The target is a BolA family transcriptional regulator from Zetaproteobacteria.

Target sequence: MEAELVRRRILGVYGDAKVFIEGEGCSLEVRIISDGFTNMPVLNRQKSIMKLFETELASGALHALSIKARTPAEANASVSGLVQLDM

Starting minibinder, the first reference: QSEKAFEEFLGQFDDQEEVEEVLKSPKDRKALESIFISLSENGELVFSKDGPIAEVIAKLFLN

Backbone model:
Amino acid sequence: MEAELVRRRILGVYGDAKVFIEGEGCSLEVRIISDGFTNMPVLNRQKSIMKLFETELASGALHALSIKARTPAEANASVSGLVQLDM
Amino acid sequence: QSEKAFEEFLGQFDDQEEVEEVLKSPKDRKALESIFISLSENGELVFSKDGPIAEVIAKLFLN
């Protein structure tokens, strides 16, 4: 699956997102930074992103998908080495 | 108190009937617990089509 397509779908929902894509072929690692995740439980972030690729996950075009979705504030906290997520 | 946090996590799913069905299977329950740990510790969910959590993901995340 093409990284450009992945980025476009995510930006369609989170227009301010910074999207970082690693991996190749059917195995992708996606990190997303967006203010749209503010006050959104981590579970809902994961569901919203995974639903964008429901067809590709079902068809096998994606065999593996890793998603890390954070606000800019959470991403800065991760750089300092301390991460606490609201569950 | 990880058990309290796990119960709060389970409460976040929209389809509580599907959650209850998942919890009836010891294998599916362990998969769901693994998802919770990955999200709470790393903020990351790693899906693999052949992995142990794929069926739970299909039921609870893509439904």

Every structure and binding outcome here is a computed prediction, with no measurement behind it.

Q: The binder's Phe47, on its strand, rests against target Met50 and Leu57 and pairs backbones with Leu65; its helical Ala58 has no steady contact. What is the predicted consequence of F47Y with A58M?

A: Enhanced binding, and this becomes the reference. Tyr47 leaves Met50 but keeps the other contacts, while Met58 reaches target Ala58. Added nonpolar contact may help, though neither change is tested alone.

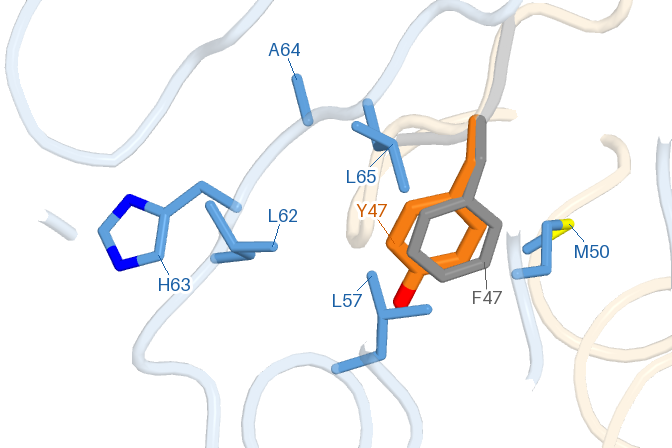
F47Y near target Met50, Leu57 and Leu65, with the old side chain gray, the new one orange and target residues blue. Only one of the repeated predictions is pictured each time, with dashes for its possible hydrogen bonds; the discussion ignores those that don't recur across predictions.

Q: In the binder's loops, Asp14 forms a salt bridge with target Lys47, and Glu44 hydrogen-bonds to Ser66 and lies against Lys68. Does D14L with E44I improve predicted affinity over the reference?

A: No, it is far poorer, so both are dropped. Leu14 has no steady contact, and Ile44 retains only Lys68. Nonpolar side chains cannot supply the lost polar bonds, which may explain the decline.

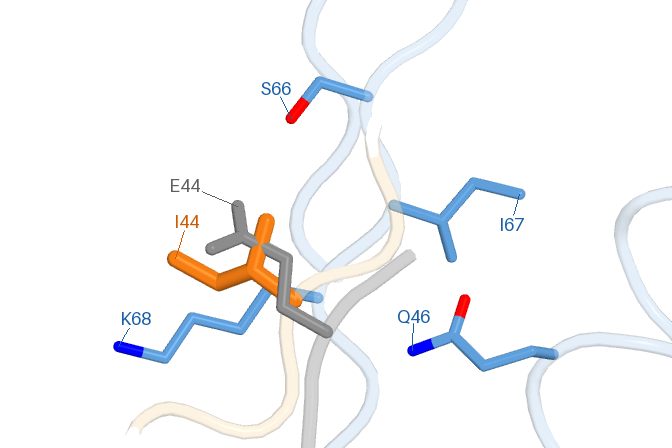
E44I near target Ser66 and Lys68.

Q: Binder Glu44 meets target Ser66 and Lys68, and Tyr47 meets Leu57 and Leu65. Is modelled binding increased, decreased or unchanged by E44Q with Y47V?

A: Decreased, and the reference stays. Gln44 preserves the contacts without the charge. Val47 keeps the backbone pairing but trades Leu57 for Met50. Losing either the ring or an acid near Lys68 could be responsible.

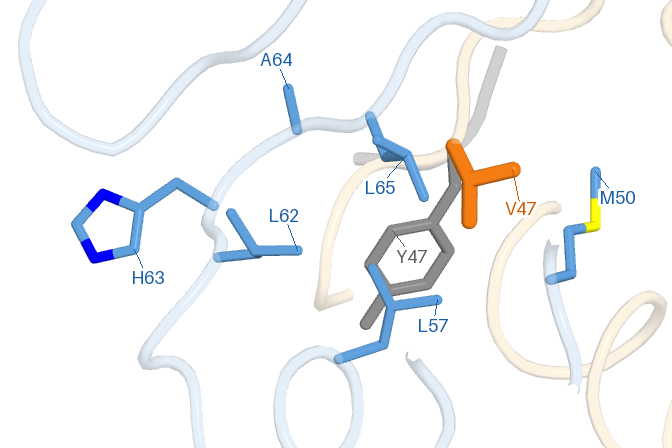
Y47V near target Met50, Leu57 and Leu65.

Q: Binder Asp14 bridges to target Lys47, and Tyr47 leans on Leu57. Is binding expected to get better or worse with D14P and Y47F?

A: Worse, most likely, so neither is kept. Pro14 only grazes Lys47, while Phe47 holds Leu57 and regains Met50. The cost may lie in the missing tyrosine hydroxyl, the altered loop or both.

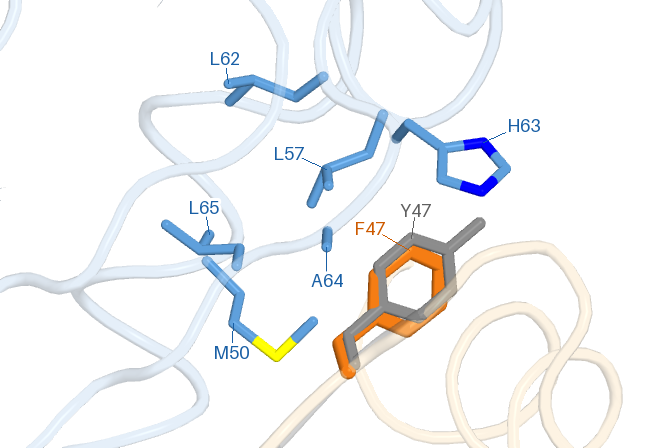
Y47F near target Met50, Leu57 and Leu65.

Q: Phe9, in the binder's first helix, touches target Leu43; its strand residue Leu45 touches Gln46 and pairs backbones with Ile67. How do F9Y and L45T affect predicted binding?

A: They reduce it and are discarded. The contacts persist, and Thr45 even adds a hydrogen bond to Gln46. Both changes bring hydroxyls to nonpolar positions, where shedding water may cost more than that bond repays.

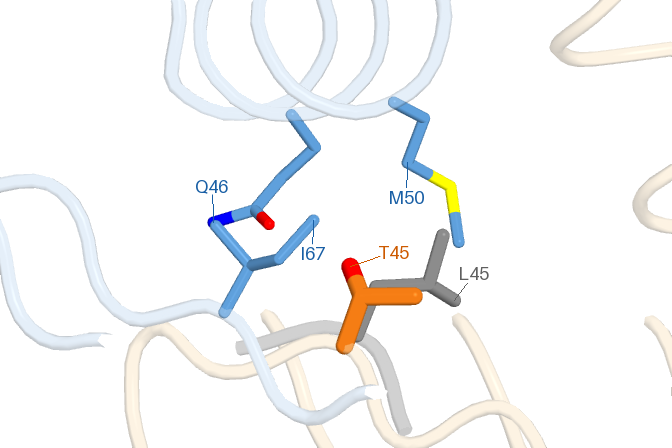
L45T near target Gln46, Met50 and Ile67.

Q: Binder Gln12, in the first helix, touches target Leu43, and Val46, on the strand, brushes Leu65 and Ser66. Does Q12R with V46L give better computed affinity?

A: No, about equal, and the reference stands. Arg12 reaches Pro41 and Met87, hydrogen-bonding to the latter's backbone, and Leu46 settles against Ser66. Binder Leu45 loses target Gln46, perhaps offsetting these gains.

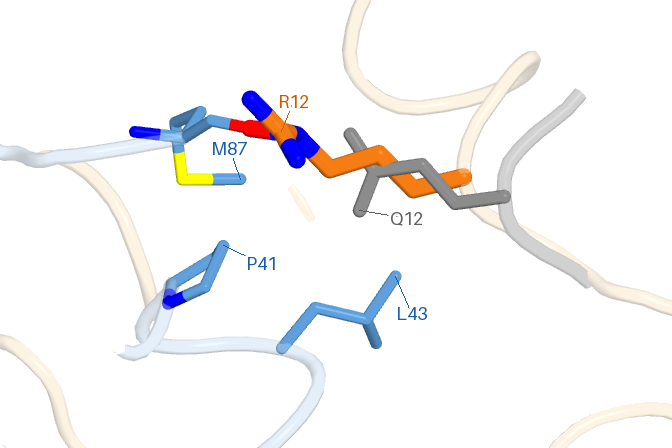
Q12R near target Pro41, Leu43 and Met87.

Q: The binder's helical Leu10 has no steady target contact, and Ser48, on the strand, skims target His63 and Ala64. How would you classify the predicted effect of L10A with S48K?

A: Binding is increased, making this the reference. Ala10 stays off the target, and Lys48 still only skims it. Binder Leu45 gains target Met50 while Glu44 loses Lys68, but the contacts offer no clear explanation.

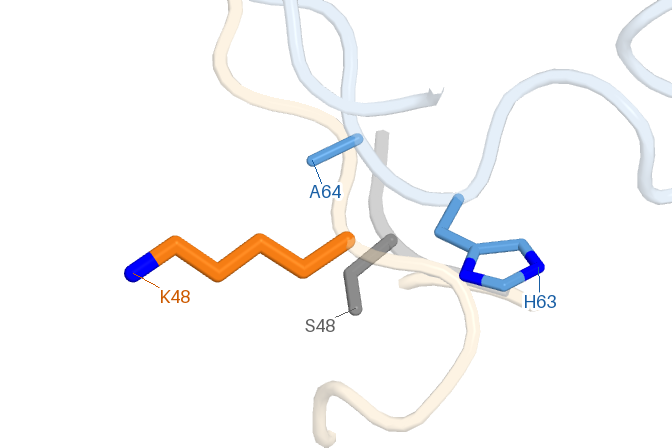
S48K near target His63 and Ala64.

Q: Asn42, in the binder's third helix, makes a backbone hydrogen bond to target Lys68, and Val46 brushes Leu65 and Ser66. Should N42G with V46K make modelled binding better or worse?

A: Most likely neither, so they are left out. Gly42 loses the bond and just grazes Lys68 and Leu85, while Lys46 lies against Ser66. Position 46 seems tolerant of different side chains.

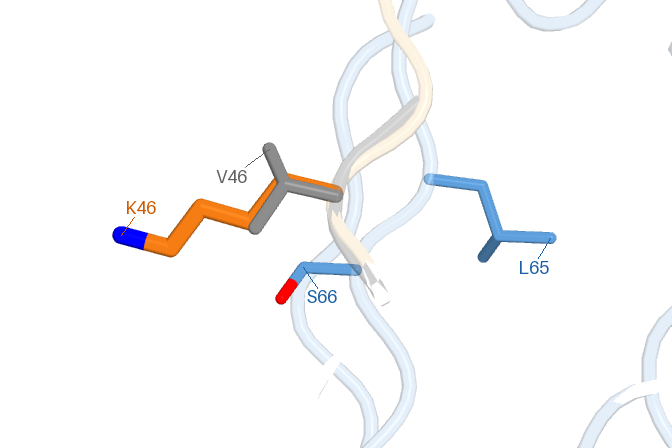
V46K near target Leu65 and Ser66.

Q: Neither Glu20, in the binder's second helix, nor Gly51, in a loop, touches the target steadily. What do E20R and G51S do to predicted binding?

A: It is essentially unaltered, and the reference stays. Both new residues remain off the target, which may be why they matter little despite some reshuffled contacts elsewhere.

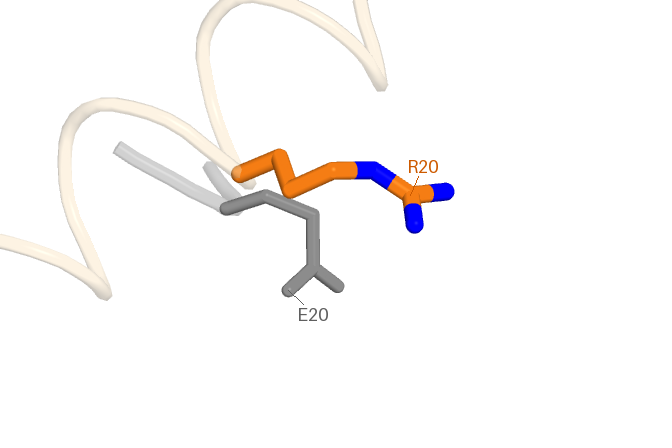
E20R, with no target residue close enough to draw.

Q: The binder's Ser25, in a loop, and Ile53, in its last helix, also lack steady contacts. Does S25R with I53E improve expected affinity?

A: Yes, and this is the new reference. Neither new residue contacts the target. Binder Glu44 regains target Lys68, but Ile57 and Phe61 lose Met50. The contacts do not explain the gain; an effect on the binder's fold or charge is possible.

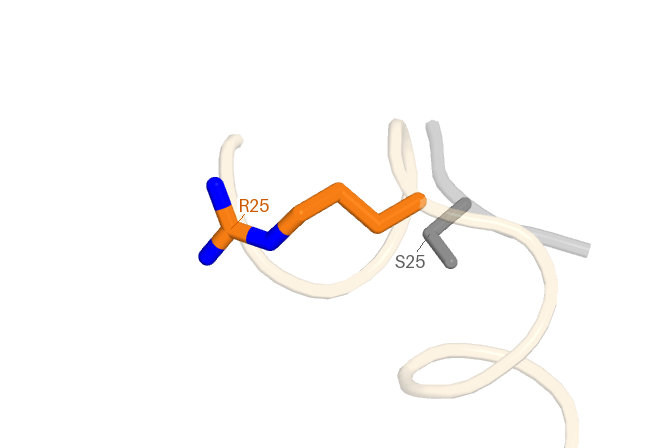
S25R, with no target residue close enough to draw.

Q: Binder Asp14 pairs with target Lys47, and Phe36, in the third helix, rests on Met87. Do D14P and F36H increase, decrease or preserve predicted binding?

A: They decrease it greatly and are rejected. The variant cannot be placed reliably on the target, so its contacts are unknown. A more polar ring may suit Met87 poorly, though the proline could contribute.

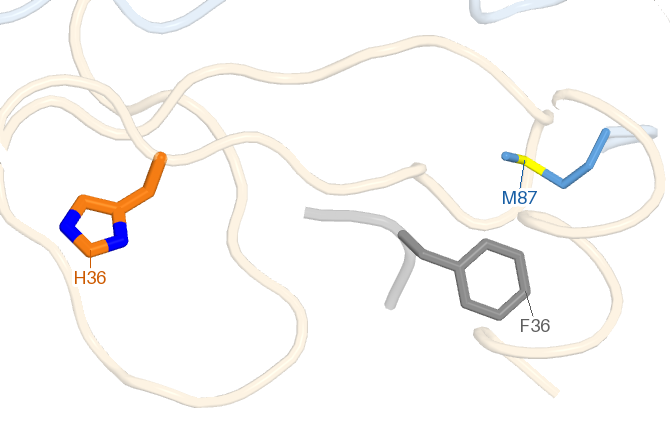
F36H near target Met87, with the variant laid onto the earlier design's pose.

Q: Ser34 and Ile37, in the binder's third helix, make no steady contact. Is binding predicted to be better or worse with S34A and I37R?

A: Most likely neither, and they are not kept. Ala34 and Arg37 also stay clear of the target, so the interface probably feels little difference.

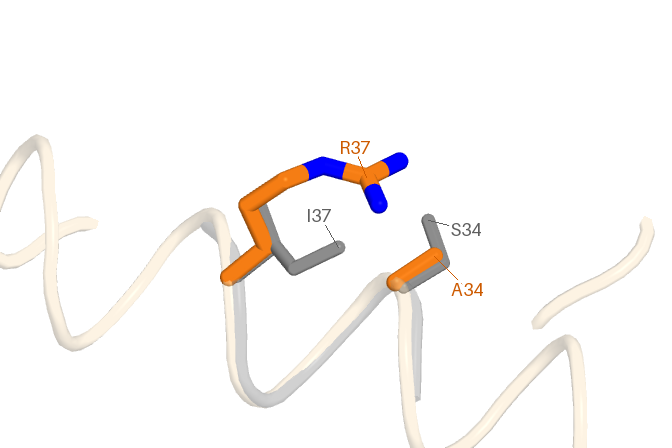
S34A and I37R, with no target residue close enough to draw.

Q: Binder Asp14 bridges to target Lys47, and the helical Ser40 touches Met87. What is the modelled consequence of D14P with S40A?

A: Binding is about unaltered, so the reference holds. Ala40 keeps Met87, while Pro14 gives up the salt bridge. Unless alanine compensates, that bridge is dispensable, which shifts suspicion toward Y47F and F36H in the earlier proline rounds.

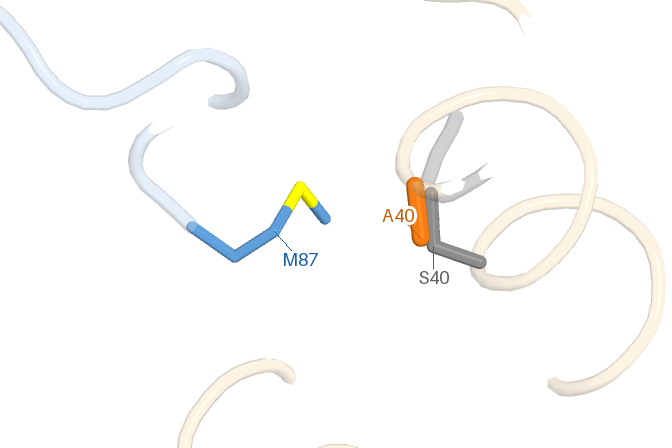
S40A near target Met87.

Q: Binder Phe9 now rests on target Met87, and Leu60, in the last helix, brushes Lys47. Does F9Y with L60V give better predicted affinity?

A: No, far poorer, and both are dropped. Val60 still brushes Lys47, but Tyr9 leaves Met87 and only grazes Leu43. Binder Gln12, Phe36 and Leu39 lose Met87 too, suggesting that the cluster holding this terminal residue is disrupted.

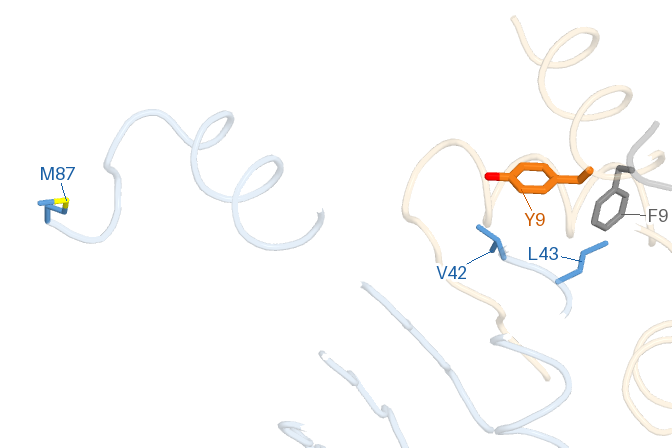
F9Y near target Val42, Leu43 and Met87.

Q: Binder Gln12 hydrogen-bonds to the backbone of target Met87, and the helical Phe61 covers Leu43, Gln46 and Lys47. How would you classify computed binding after Q12N with F61I?

A: Decreased, so the reference stays. Asn12 keeps the bond, while Ile61 exchanges Gln46 for Met50. A branched side chain may cover this target helix less well than a broad ring.

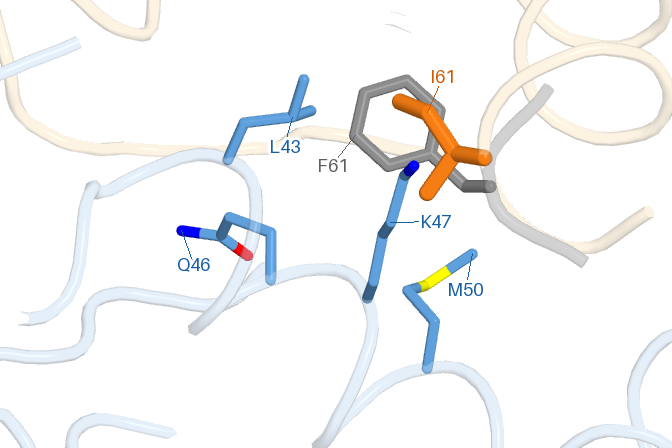
F61I near target Leu43, Gln46, Lys47 and Met50.

Q: Binder Gln12 bonds to the backbone of target Met87, and Leu60 lightly touches Lys47. Is expected binding better or worse with Q12R and L60I?

A: Worse, most likely, and neither is kept. Arg12 keeps the bond and also lies against Met87. Ile60 loses steady contact, and binder Phe61 loses target Gln46. Since Q12R appeared in a neutral round, suspicion falls on isoleucine, which favors helices less than leucine does.

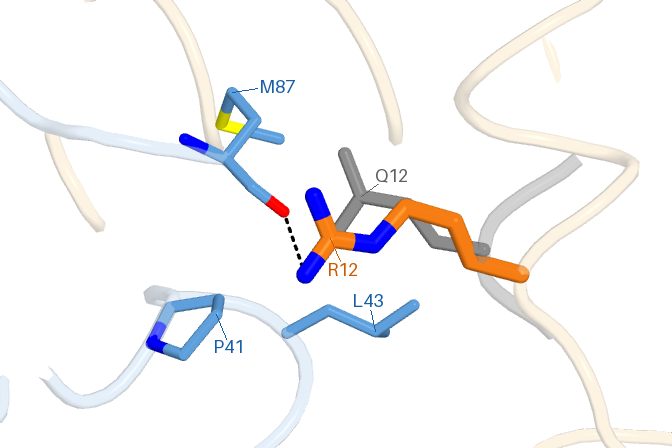
Q12R near target Pro41, Leu43 and Met87.

Q: Binder Asp14 pairs with target Lys47, and Glu44 meets Ser66 and Lys68. What is the predicted consequence of D14N with E44Y?

A: Reduced binding, so both are set aside. Asn14 merely grazes Lys47, and Tyr44 keeps Lys68 without the Ser66 bond. Every variant replacing Glu44 fares worse, hinting that its charge matters.

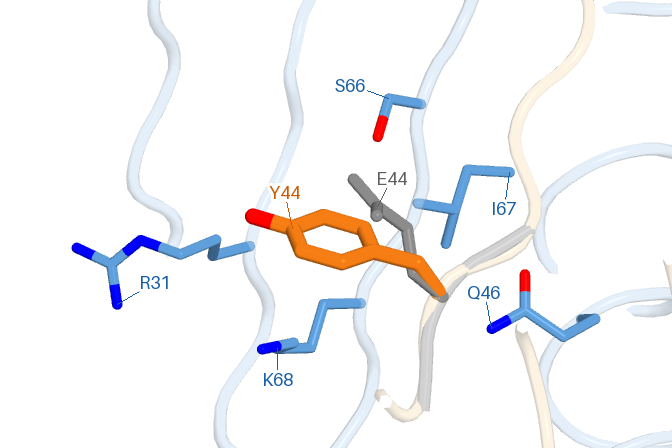
E44Y near target Ser66 and Lys68.

The best design carries L10A, S25R, F47Y, S48K, I53E and A58M, and is predicted to bind far better than the start, with a confidently modelled interface.

Final sequence: QSEKAFEEFAGQFDDQEEVEEVLKRPKDRKALESIFISLSENGELVYKKDGPEAEVIMKLFLN

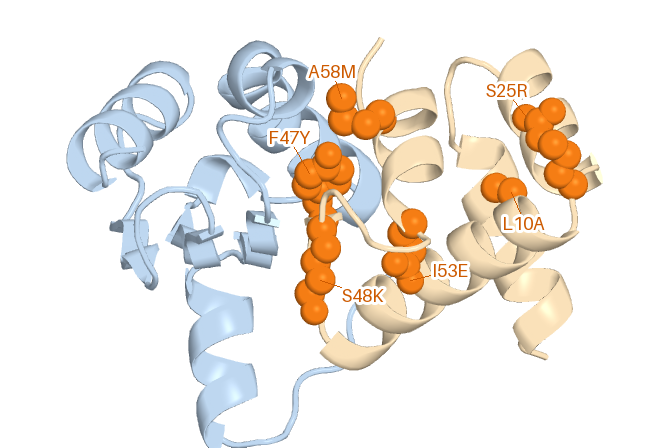
The final complex, with the target pale blue, the binder pale orange and side chains that differ from the start as orange spheres.

Q: What does this target want from a binder?

A: The predictions favor a strand paired with the target's, flanked by nonpolar side chains. Binder Leu45, Tyr47 and Lys49 make backbone bonds to target Ile67, Leu65 and His63. Leucine suits position 45, against Gln46 and Met50, while an aromatic ring at 47 and methionine at 58 cover Leu57. Binder Phe61 spans target Leu43, Gln46 and Lys47, with Phe13 also on Leu43 and Leu62 on Met50 and Glu54.

Target Met87 is held by binder Phe9, Phe36, Leu39 and a small residue at 40, with a hydrogen-bond donor at 12. Glutamate is favored at binder position 44, beside target Ser66 and Lys68, whereas Asp14's salt bridge looks less essential.

The predictions argue against more polar replacements at binder positions 9, 36 and 45, losing the rings at 47 or 61, and valine or isoleucine at 60. Positions away from the interface can also matter. Because all changes come in pairs, each of these preferences remains an inference.